Nanobody variants against a probable glycine cleavage system H protein

The starting design is a 124-residue nanobody that sits with all three CDR loops against a probable glycine cleavage system H protein. Every structure here, and every gain, loss or tie, is a computed estimate rather than a measurement.

Target sequence: MTSEAKTPEELRYTKTHEWVRIEGDQATIGITDHAQGELTDIVYVDLPAVGTPVRAGASALVLESVKTVADVYAPGDGRISAVNTALKTDPGLINKDPYGQGWILRIQLDRPIPPPELLDAAAYRTLAGSHA

Starting design: EVQLLESGGGLVQPGGSLRLSCAASGFTVSDHLMSWVRQAPGKGPEWVSGISHDAGLTYYARSVEGRFTISRDNSKNTLYLQMNSLRAEDTAVYYCAKPIGWIFNFDSVSGLHRGQGTLVTVSS

Folding the sequences together gives this model.
Amino acid sequence: MTSEAKTPEELRYTKTHEWVRIEGDQATIGITDHAQGELTDIVYVDLPAVGTPVRAGASALVLESVKTVADVYAPGDGRISAVNTALKTDPGLINKDPYGQGWILRIQLDRPIPPPELLDAAAYRTLAGSHA
Amino acid sequence: EVQLLESGGGLVQPGGSLRLSCAASGFTVSDHLMSWVRQAPGKGPEWVSGISHDAGLTYYARSVEGRFTISRDNSKNTLYLQMNSLRAEDTAVYYCAKPIGWIFNFDSVSGLHRGQGTLVTVSS
Repeated sequence: MTSEAKTPEELRYTKTHEWVRIEGDQATIGITDHAQGELTDIVYVDLPAVGTPVRAGASALVLESVKTVADVYAPGDGRISAVNTALKTDPGLINKDPYGQGWILRIQLDRPIPPPELLDAAAYRTLAGSHA
Repeated sequence: EVQLLESGGGLVQPGGSLRLSCAASGFTVSDHLMSWVRQAPGKGPEWVSGISHDAGLTYYARSVEGRFTISRDNSKNTLYLQMNSLRAEDTAVYYCAKPIGWIFNFDSVSGLHRGQGTLVTVSS
């Protein structure tokens, strides 16, 4: 059954449709259930090398779907500390399990992400609904 | 304020070539993937091509692959589309776009990304 896109309450979200799980100075990032639905089937993920520096609001990598390409933006400053190598052979994990097996990258943060830059689930649902 | 200004369109014969330019300002262009989209008369918008922030990767719709080449010059905040082997079905208004999230929107409900476009007409 198709229903409303899921938006887990424990995560934080960006205006560019990334979800963020922060654990100490590590941030795990993927795209939201709303975003994967809008992109449709993900066919390629251009995973960055571990150690690559990233800046808040700049592209960390590109996703290719059957109908378009899109940036995944870094939510904070730091360096890539891990990437989900399963996406090299099964990019559809992003569609199937965006909040679990479809995680994309982890960033070792240089500094905490400022609270106004991250949305809670309620604020993100409002943003995603306004785009419908 | 984000501004995008497309140029280089015109009338060309089938098989001909054109080079489109997009001057961008009001944001850090080198932080973003940039795209060309087109809208033929009476049709919805169609994504044409994209280029990663550092120009390391380029992407093309199947309908233009092998004929079009996207490029960028980040020092000039400029995006280009070289169009070769043009066909009548390439006739459209061409727009450069900075995607917001995952959605191209000419009415810019989520932001900032509509120039006037540049008209390409491919006709004998």

Residues are numbered sequentially along each chain, not by an antibody scheme. In CDR1, Asp31 forms a salt bridge with target Arg55, His32 hydrogen-bonds to target Tyr73, and Leu33 lies against target Val62 and Val69. In CDR2, His53 meets target Ser59, Leu57 meets target Asp46, and Tyr59 covers target Val62, Glu64 and Val69. Framework Trp47 also touches target Val69. From CDR3, Trp102 reaches a largely nonpolar patch that includes target Ile31, Ala35, Leu39 and Ala70. All replacements are in the binder, and each variant is compared with its parent, the best design up to that point.

Combining p.Trp102Phe and p.Ser110Gln gives a variant that scores about level with the parent, which is kept. Phenylalanine lacks the indole NH that bonds to the backbone of target Thr16, but it still rests against target His17, Ala35, Leu39 and Ala70, so that bond may matter little. Neither side chain at binder position 110 has a lasting contact with the target.

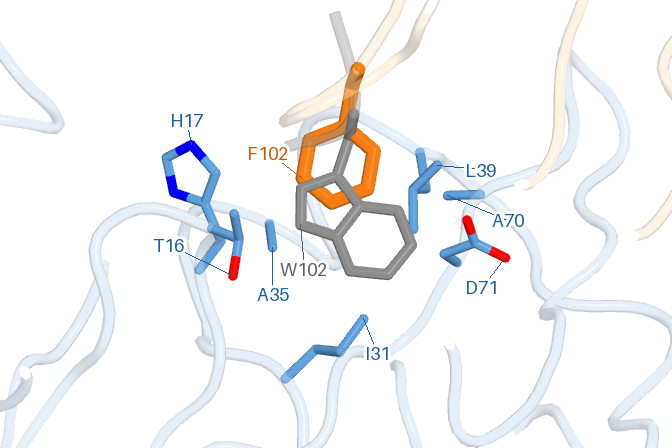
The p.Trp102Phe site, with the old side chain gray, the new one orange and target residues blue, including Thr16, His17, Ala35 and Leu39. Here and below, any dashes link polar atoms that lie close in one sampled model; the description keeps to bonds found in a majority of the models.

With p.Asp31Val, p.His32Val and p.Gly101Ser, the design scores below the parent. It has no reliably predicted placement, so only the old contacts can guide an explanation. Valines can supply neither the salt bridge to target Arg55 nor the side-chain hydrogen bond to target Tyr73. Those losses are plausible causes, though the serine added near target Thr16 and His17 could contribute.

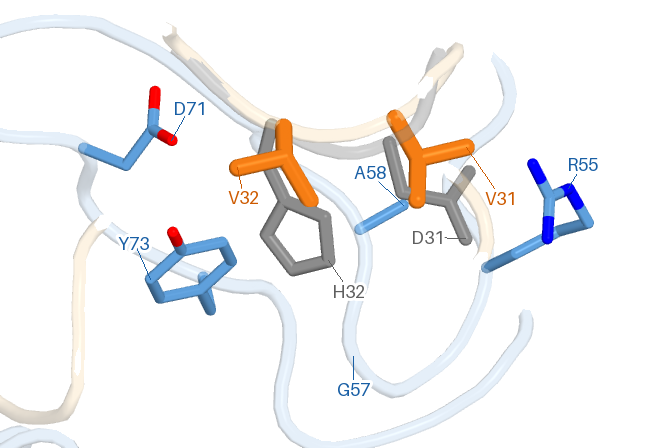
p.Asp31Val and p.His32Val, overlaid on the parent's pose near target Arg55, Ala58 and Tyr73.

The variant carrying p.Asp31Asn and p.Val109Leu scores below the parent, and its position on the target is uncertain. Asparagine is about the size of aspartate but lacks the charge that complements target Arg55. Since binder Val109 has no stable target contact in the parent, the lost charge is the likelier cause, although the two replacements are not tested apart.

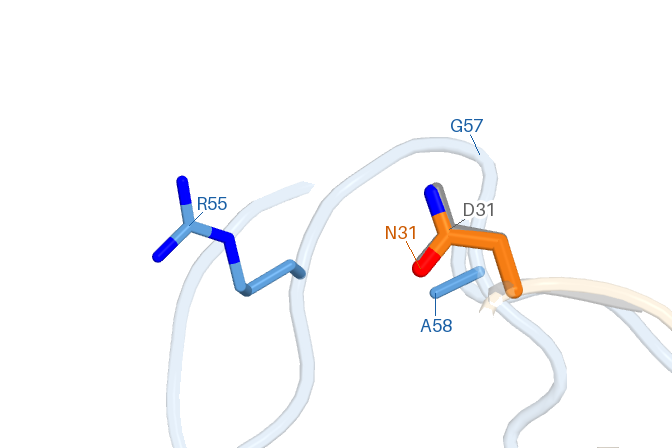
p.Asp31Asn beside target Arg55, Gly57 and Ala58.

On its own, p.His53Thr scores below the parent. Binder His53 rests against target Ser59, and a shorter, branched threonine may not span that gap. The modelled complex is too uncertain to confirm this.

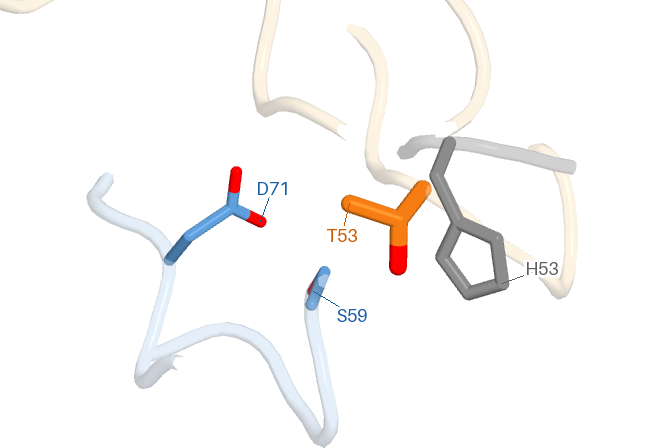
p.His53Thr, overlaid on the parent's pose beside target Ser59 and Asp71.

The single replacement p.Trp102Leu scores roughly even with the parent, which stays in place. Leucine gives up the bond to target Thr16 and the contacts with target His17, Leu63 and Asp71, yet still lies against target Ile31, Ala35, Leu39 and Ala70. In this background, covering the nonpolar patch with a hydrophobic side chain appears to be enough.

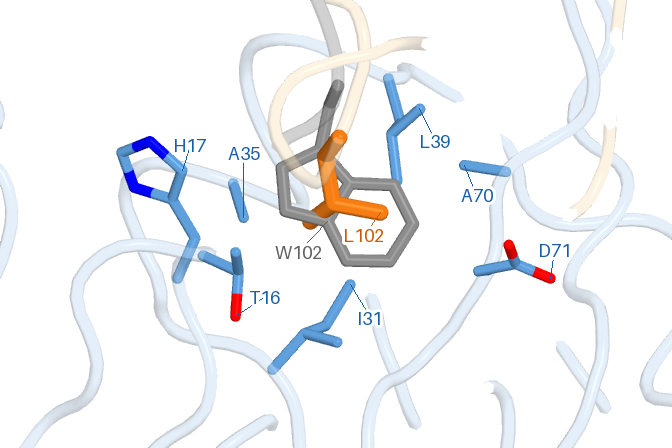
p.Trp102Leu among target Thr16, His17, Ile31, Ala35, Leu39 and Ala70.

A variant pairing p.His53Gln with p.Pro99Leu scores below the parent and has no dependable pose. It gives up the ring against target Ser59, along with a proline that only grazes target Tyr73 but may help shape CDR3. Either loss could be responsible.

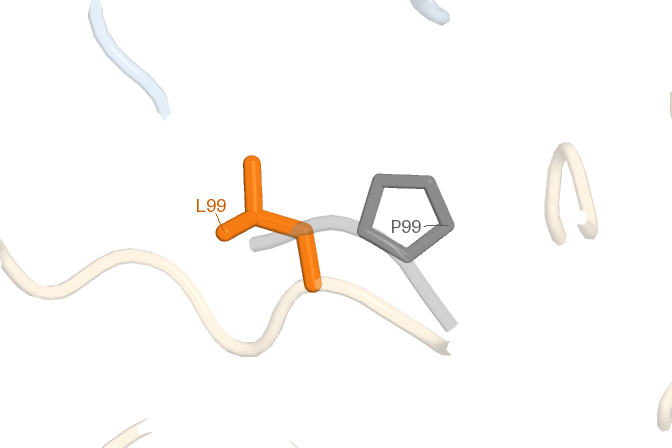
p.Pro99Leu, overlaid on the parent's pose, with no target residue near enough to be drawn.

With p.Gly50Met alone, the design scores above the parent and takes its place. Glycine at this CDR2 position makes no lasting target contact, whereas methionine just reaches target Val69. Nearby, binder Leu33 gains packing against target Ala70 and Asp71, and binder Leu57 against target Val62. Because the direct contact is so light, the methionine may help mainly by filling space and settling its neighbours onto the target's strands.

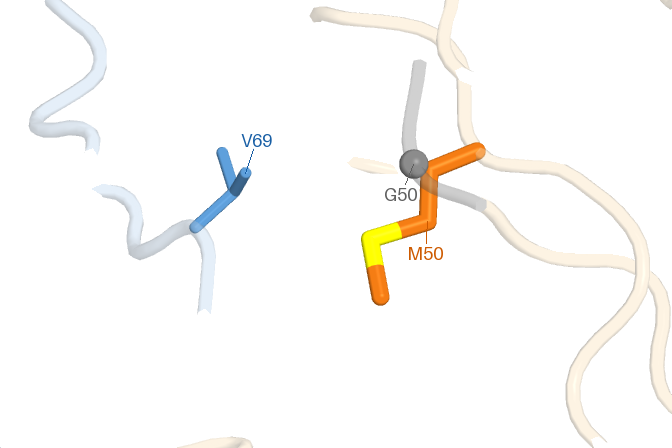
p.Gly50Met next to target Val69.

Together, p.Met50Gly and p.Trp102Phe score below the parent. The phenylalanine still covers target Ala35, Leu39 and Ala70, but binder Leu33 loses the packing on target Ala70 and Asp71 that arrived with the methionine. Since Met50 helps on its own and Phe102 is part of an earlier tie, the return to glycine is the more probable cause.

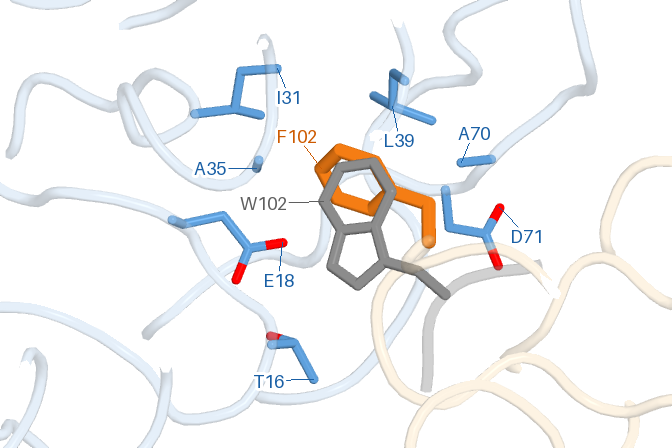
p.Trp102Phe with target Ile31, Ala35, Leu39, Ala70 and Asp71.

The p.Trp102Arg variant scores below the parent. Arginine finds polar partners, forming a salt bridge with target Glu18 and hydrogen bonds to the backbone of target Thr16 and Asp71. However, it no longer lies against target Ala35, Leu39 and Ala70, which tryptophan, phenylalanine and leucine all cover. The new bonds apparently do not make up for leaving that nonpolar surface.

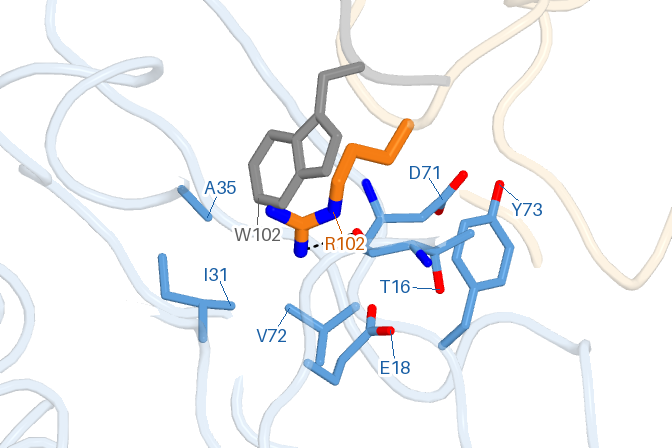
p.Trp102Arg near target Thr16, Glu18, Ala35 and Asp71.

In CDR3, p.Asn105Arg with p.Phe106Arg scores above the parent, and both replacements are carried forward. Binder Arg105 rests on target Thr68, which the asparagine only brushes. Binder Arg106 keeps the main-chain hydrogen bond to target Lys67, and trades the phenylalanine's packing for a salt bridge with target Glu64 and hydrogen bonds to the backbone of target Ser65 and Val66. Elsewhere, binder Met50, Leu57 and Tyr59 gain contact with target Val69, Tyr44 and Glu64, respectively. A long, positive side chain plausibly suits an acidic residue beside an exposed loop backbone, but the share of each arginine is unknown.

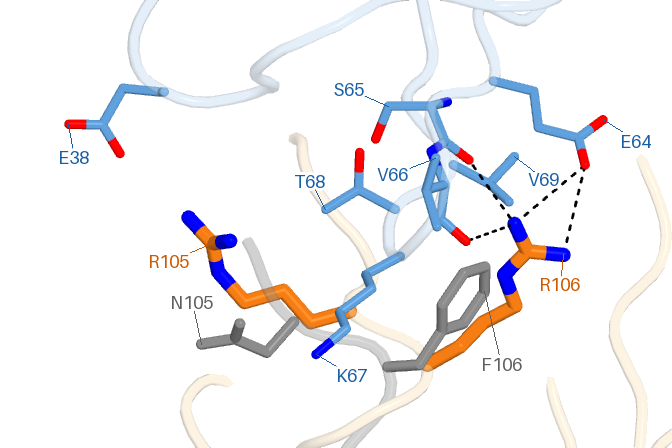
p.Asn105Arg and p.Phe106Arg along target Glu64 to Val69, with target Glu38 also drawn.

Introducing p.Asp31Ile, p.Tyr59Lys and p.Phe104Leu gives a design that scores far below the parent. Binder Ile31 still touches target Ala58 but has neither the salt bridge to target Arg55 nor the main-chain bond to target Ser59. Binder Lys59 pairs with target Glu64, yet lacks the tyrosine's packing on that residue and on target Val69. Binder Leu104 retains the main-chain bond to target Val69, so the contacts point toward positions 31 and 59 without separating them.

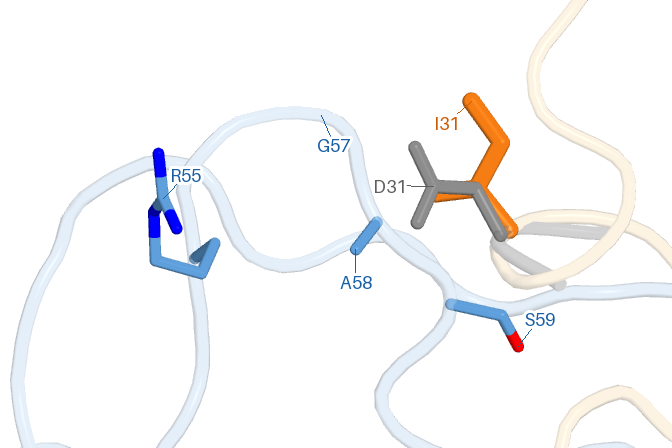
p.Asp31Ile facing target Arg55, Gly57, Ala58 and Ser59.

The variant with p.Asp54Asn, p.Gly56Arg and p.Phe104Leu scores above the parent and succeeds it. Binder Asp54 places a negative charge close to target Asp46. Asparagine removes that charge, and the new Arg56 forms a salt bridge with the same aspartate. Binder His53 also gains contact with target Leu61, while position 104 keeps its main-chain bond to target Val69. Better charge matching between CDR2 and target Asp46 is a reasonable explanation, though no replacement is isolated.

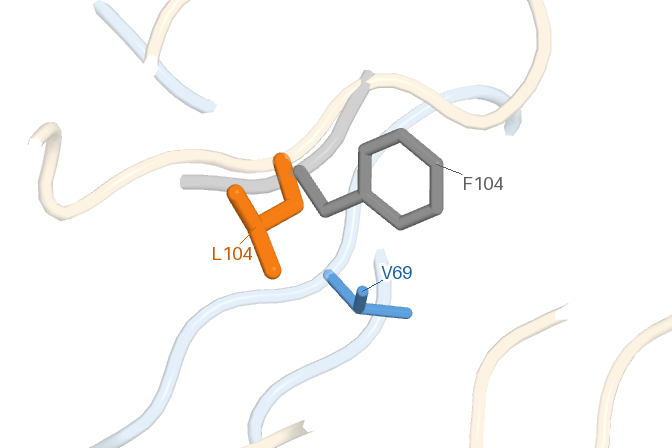
p.Phe104Leu beside target Val69.

Taken together, p.His53Arg, p.Ile103Leu and p.Arg105Trp score far below the parent. Binder Arg53 still reaches target Ser59 but loses target Leu61. Binder Ile103 lies against target Glu38, Leu39 and Thr68, whereas leucine, with the same atoms branched differently, holds no stable contact. Binder Trp105 removes a positive charge near target Lys67 but only skims target Thr68. The packing lost at positions 53 and 103 may outweigh any relief of repulsion.

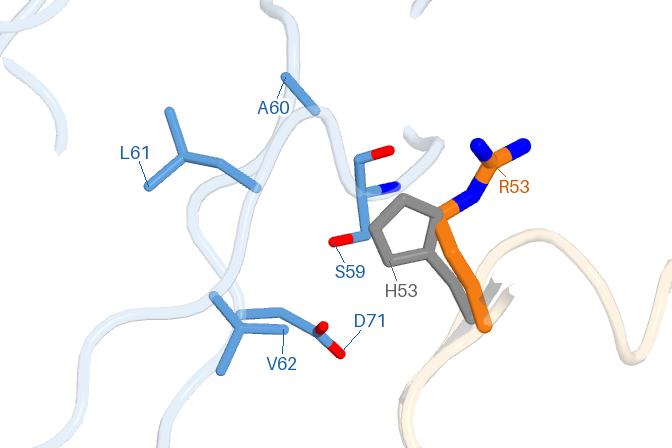
p.His53Arg near target Ser59, Ala60, Leu61 and Val62.

With p.Ser52Asp, p.Tyr59Asp and p.Leu104Asp, the variant scores below the parent. Binder Asp52 brings negative charge back near target Asp46, and Asp59 keeps none of the tyrosine's contacts with target Glu64 and Val69. Binder Asp104 touches target Thr68, while the main-chain bond to target Val69 passes to binder Ile103, suggesting a shifted loop. Binder Leu57 also comes away from target Tyr44, Asp46 and Val62. Short acidic side chains seem a poor match for a face that mixes acidic and hydrophobic residues.

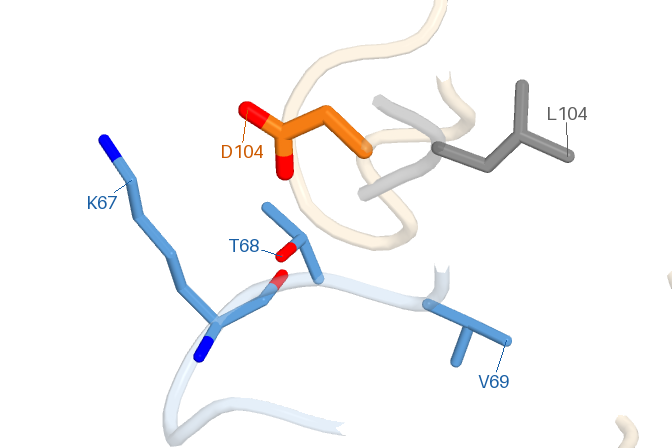
p.Leu104Asp alongside target Lys67, Thr68 and Val69.

The CDR3 combination of p.Ile103Tyr, p.Leu104Phe and p.Arg106Tyr scores above the parent and becomes the new one. Binder Tyr103 hydrogen-bonds to target Glu38 and lies against target Leu39, Thr68 and Ala70; a ring tipped with a hydroxyl plausibly suits this nonpolar patch with an acidic rim. Binder Tyr106 gives up the arginine's salt bridge and side-chain hydrogen bonds, resting instead on target Lys67 and Val69. Positions 104 and 106 keep their main-chain bonds, and binder Trp102 gains one to target Asp71. The gain belongs to the set, but it suggests that a salt bridge to target Glu64 is dispensable.

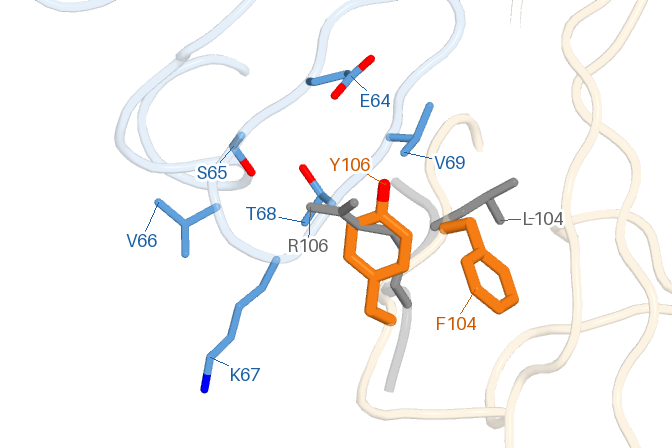
p.Arg106Tyr and p.Leu104Phe along target Glu64 to Val69.

A design bearing p.Trp102Phe and p.Tyr103Ile scores below the parent. Binder Phe102 stays against target His17, Ala35 and Leu39 but loses target Ala70 and the main-chain bond to target Asp71. Binder Ile103 cannot hydrogen-bond to target Glu38 through its side chain and makes only glancing contacts. The two larger aromatics may hold this stretch of CDR3 closer to the target, even though smaller residues at position 102 are tolerated in the starting design.

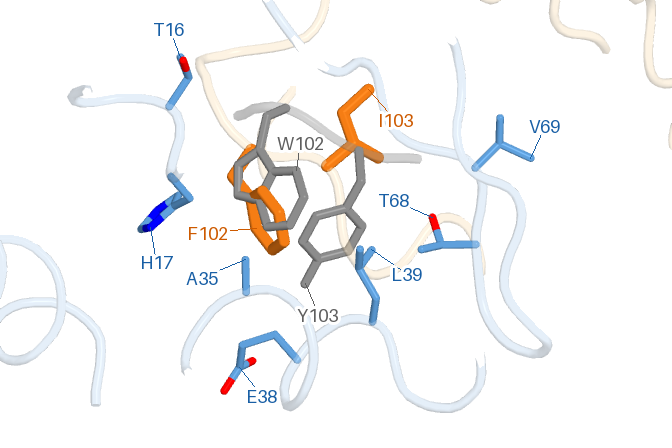
p.Trp102Phe and p.Tyr103Ile with target His17, Ala35, Glu38, Leu39 and Thr68.

Combining p.Asn54Val, p.Leu57Phe and p.Tyr103Gln yields a variant that scores far below the parent. Its placement is unreliable, so no new contacts can explain the drop. In the parent, binder Asn54 only grazes target Asp46, while Leu57 fits against target Tyr44, Asp46 and Val62. Phenylalanine may be too bulky there, and glutamine at position 103 lacks the ring that covers target Leu39, Thr68 and Ala70.

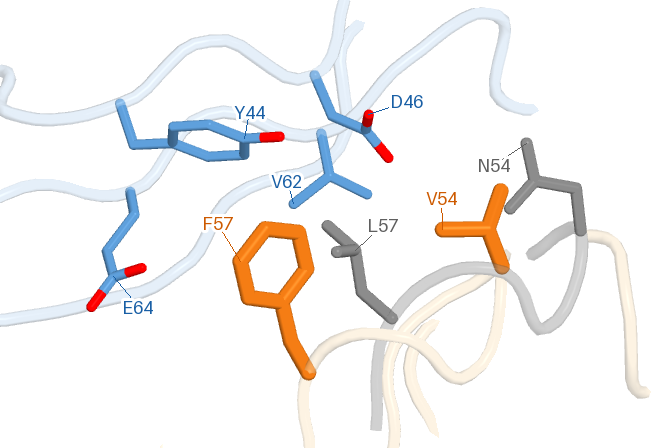
p.Leu57Phe and p.Asn54Val near target Tyr44, Asp46, Val62 and Glu64.

The best design overall is the variant that introduces Tyr103 and Tyr106. It scores far above the starting design, and its interface is predicted with confidence. Relative to the start, it carries p.Gly50Met, p.Asp54Asn, p.Gly56Arg, p.Ile103Tyr, p.Asn105Arg and p.Phe106Tyr, with position 104 back at phenylalanine.

Final design: EVQLLESGGGLVQPGGSLRLSCAASGFTVSDHLMSWVRQAPGKGPEWVSMISHNARLTYYARSVEGRFTISRDNSKNTLYLQMNSLRAEDTAVYYCAKPIGWYFRYDSVSGLHRGQGTLVTVSS

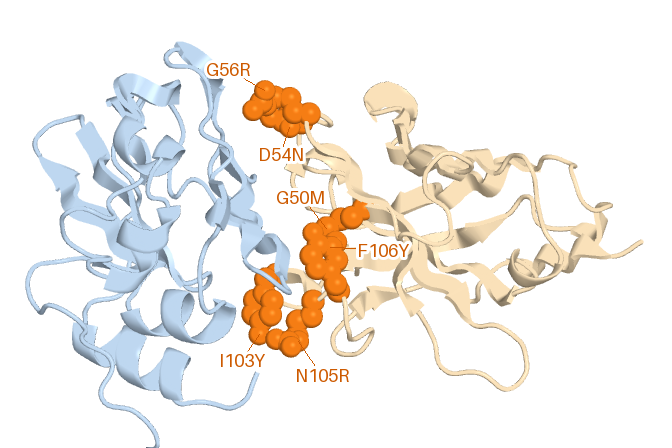
The whole final complex, with the target pale blue, the binder pale orange and the side chains that differ from the start as orange spheres.

Against this target, the predictions favor a CDR3 that bonds through its main chain at positions 102, 104 and 106 to target Asp71, Val69 and Lys67. They favor a hydrophobic residue at 102, tryptophan in the best design, over target Ala35, Leu39 and Ala70, and a tyrosine at 103 that reaches target Glu38. Position 104 keeps its bond with phenylalanine or leucine, and 106 appears in improved variants as arginine or tyrosine. The case for binder Arg105 is less clear, since it ends up near the like charge of target Lys67.

In CDR1 and CDR2, the predictions favor an aspartate at 31 opposite target Arg55, and histidines at 32 and 53 against target Tyr73 and Ser59. Binder Leu33, Met50, Leu57 and Tyr59 supply hydrophobic cover for the strands around target Val62 and Val69, while a neutral residue at 54 with an arginine at 56 complements target Asp46. The changes to avoid, mostly judged from combined replacements, are removing the charge at 31, replacing His53, returning to glycine at 50, placing acidic residues near target Asp46 or Glu64, and exchanging the packing at 59, 102 or 103 for a charged or flexible polar side chain, even one that forms a salt bridge.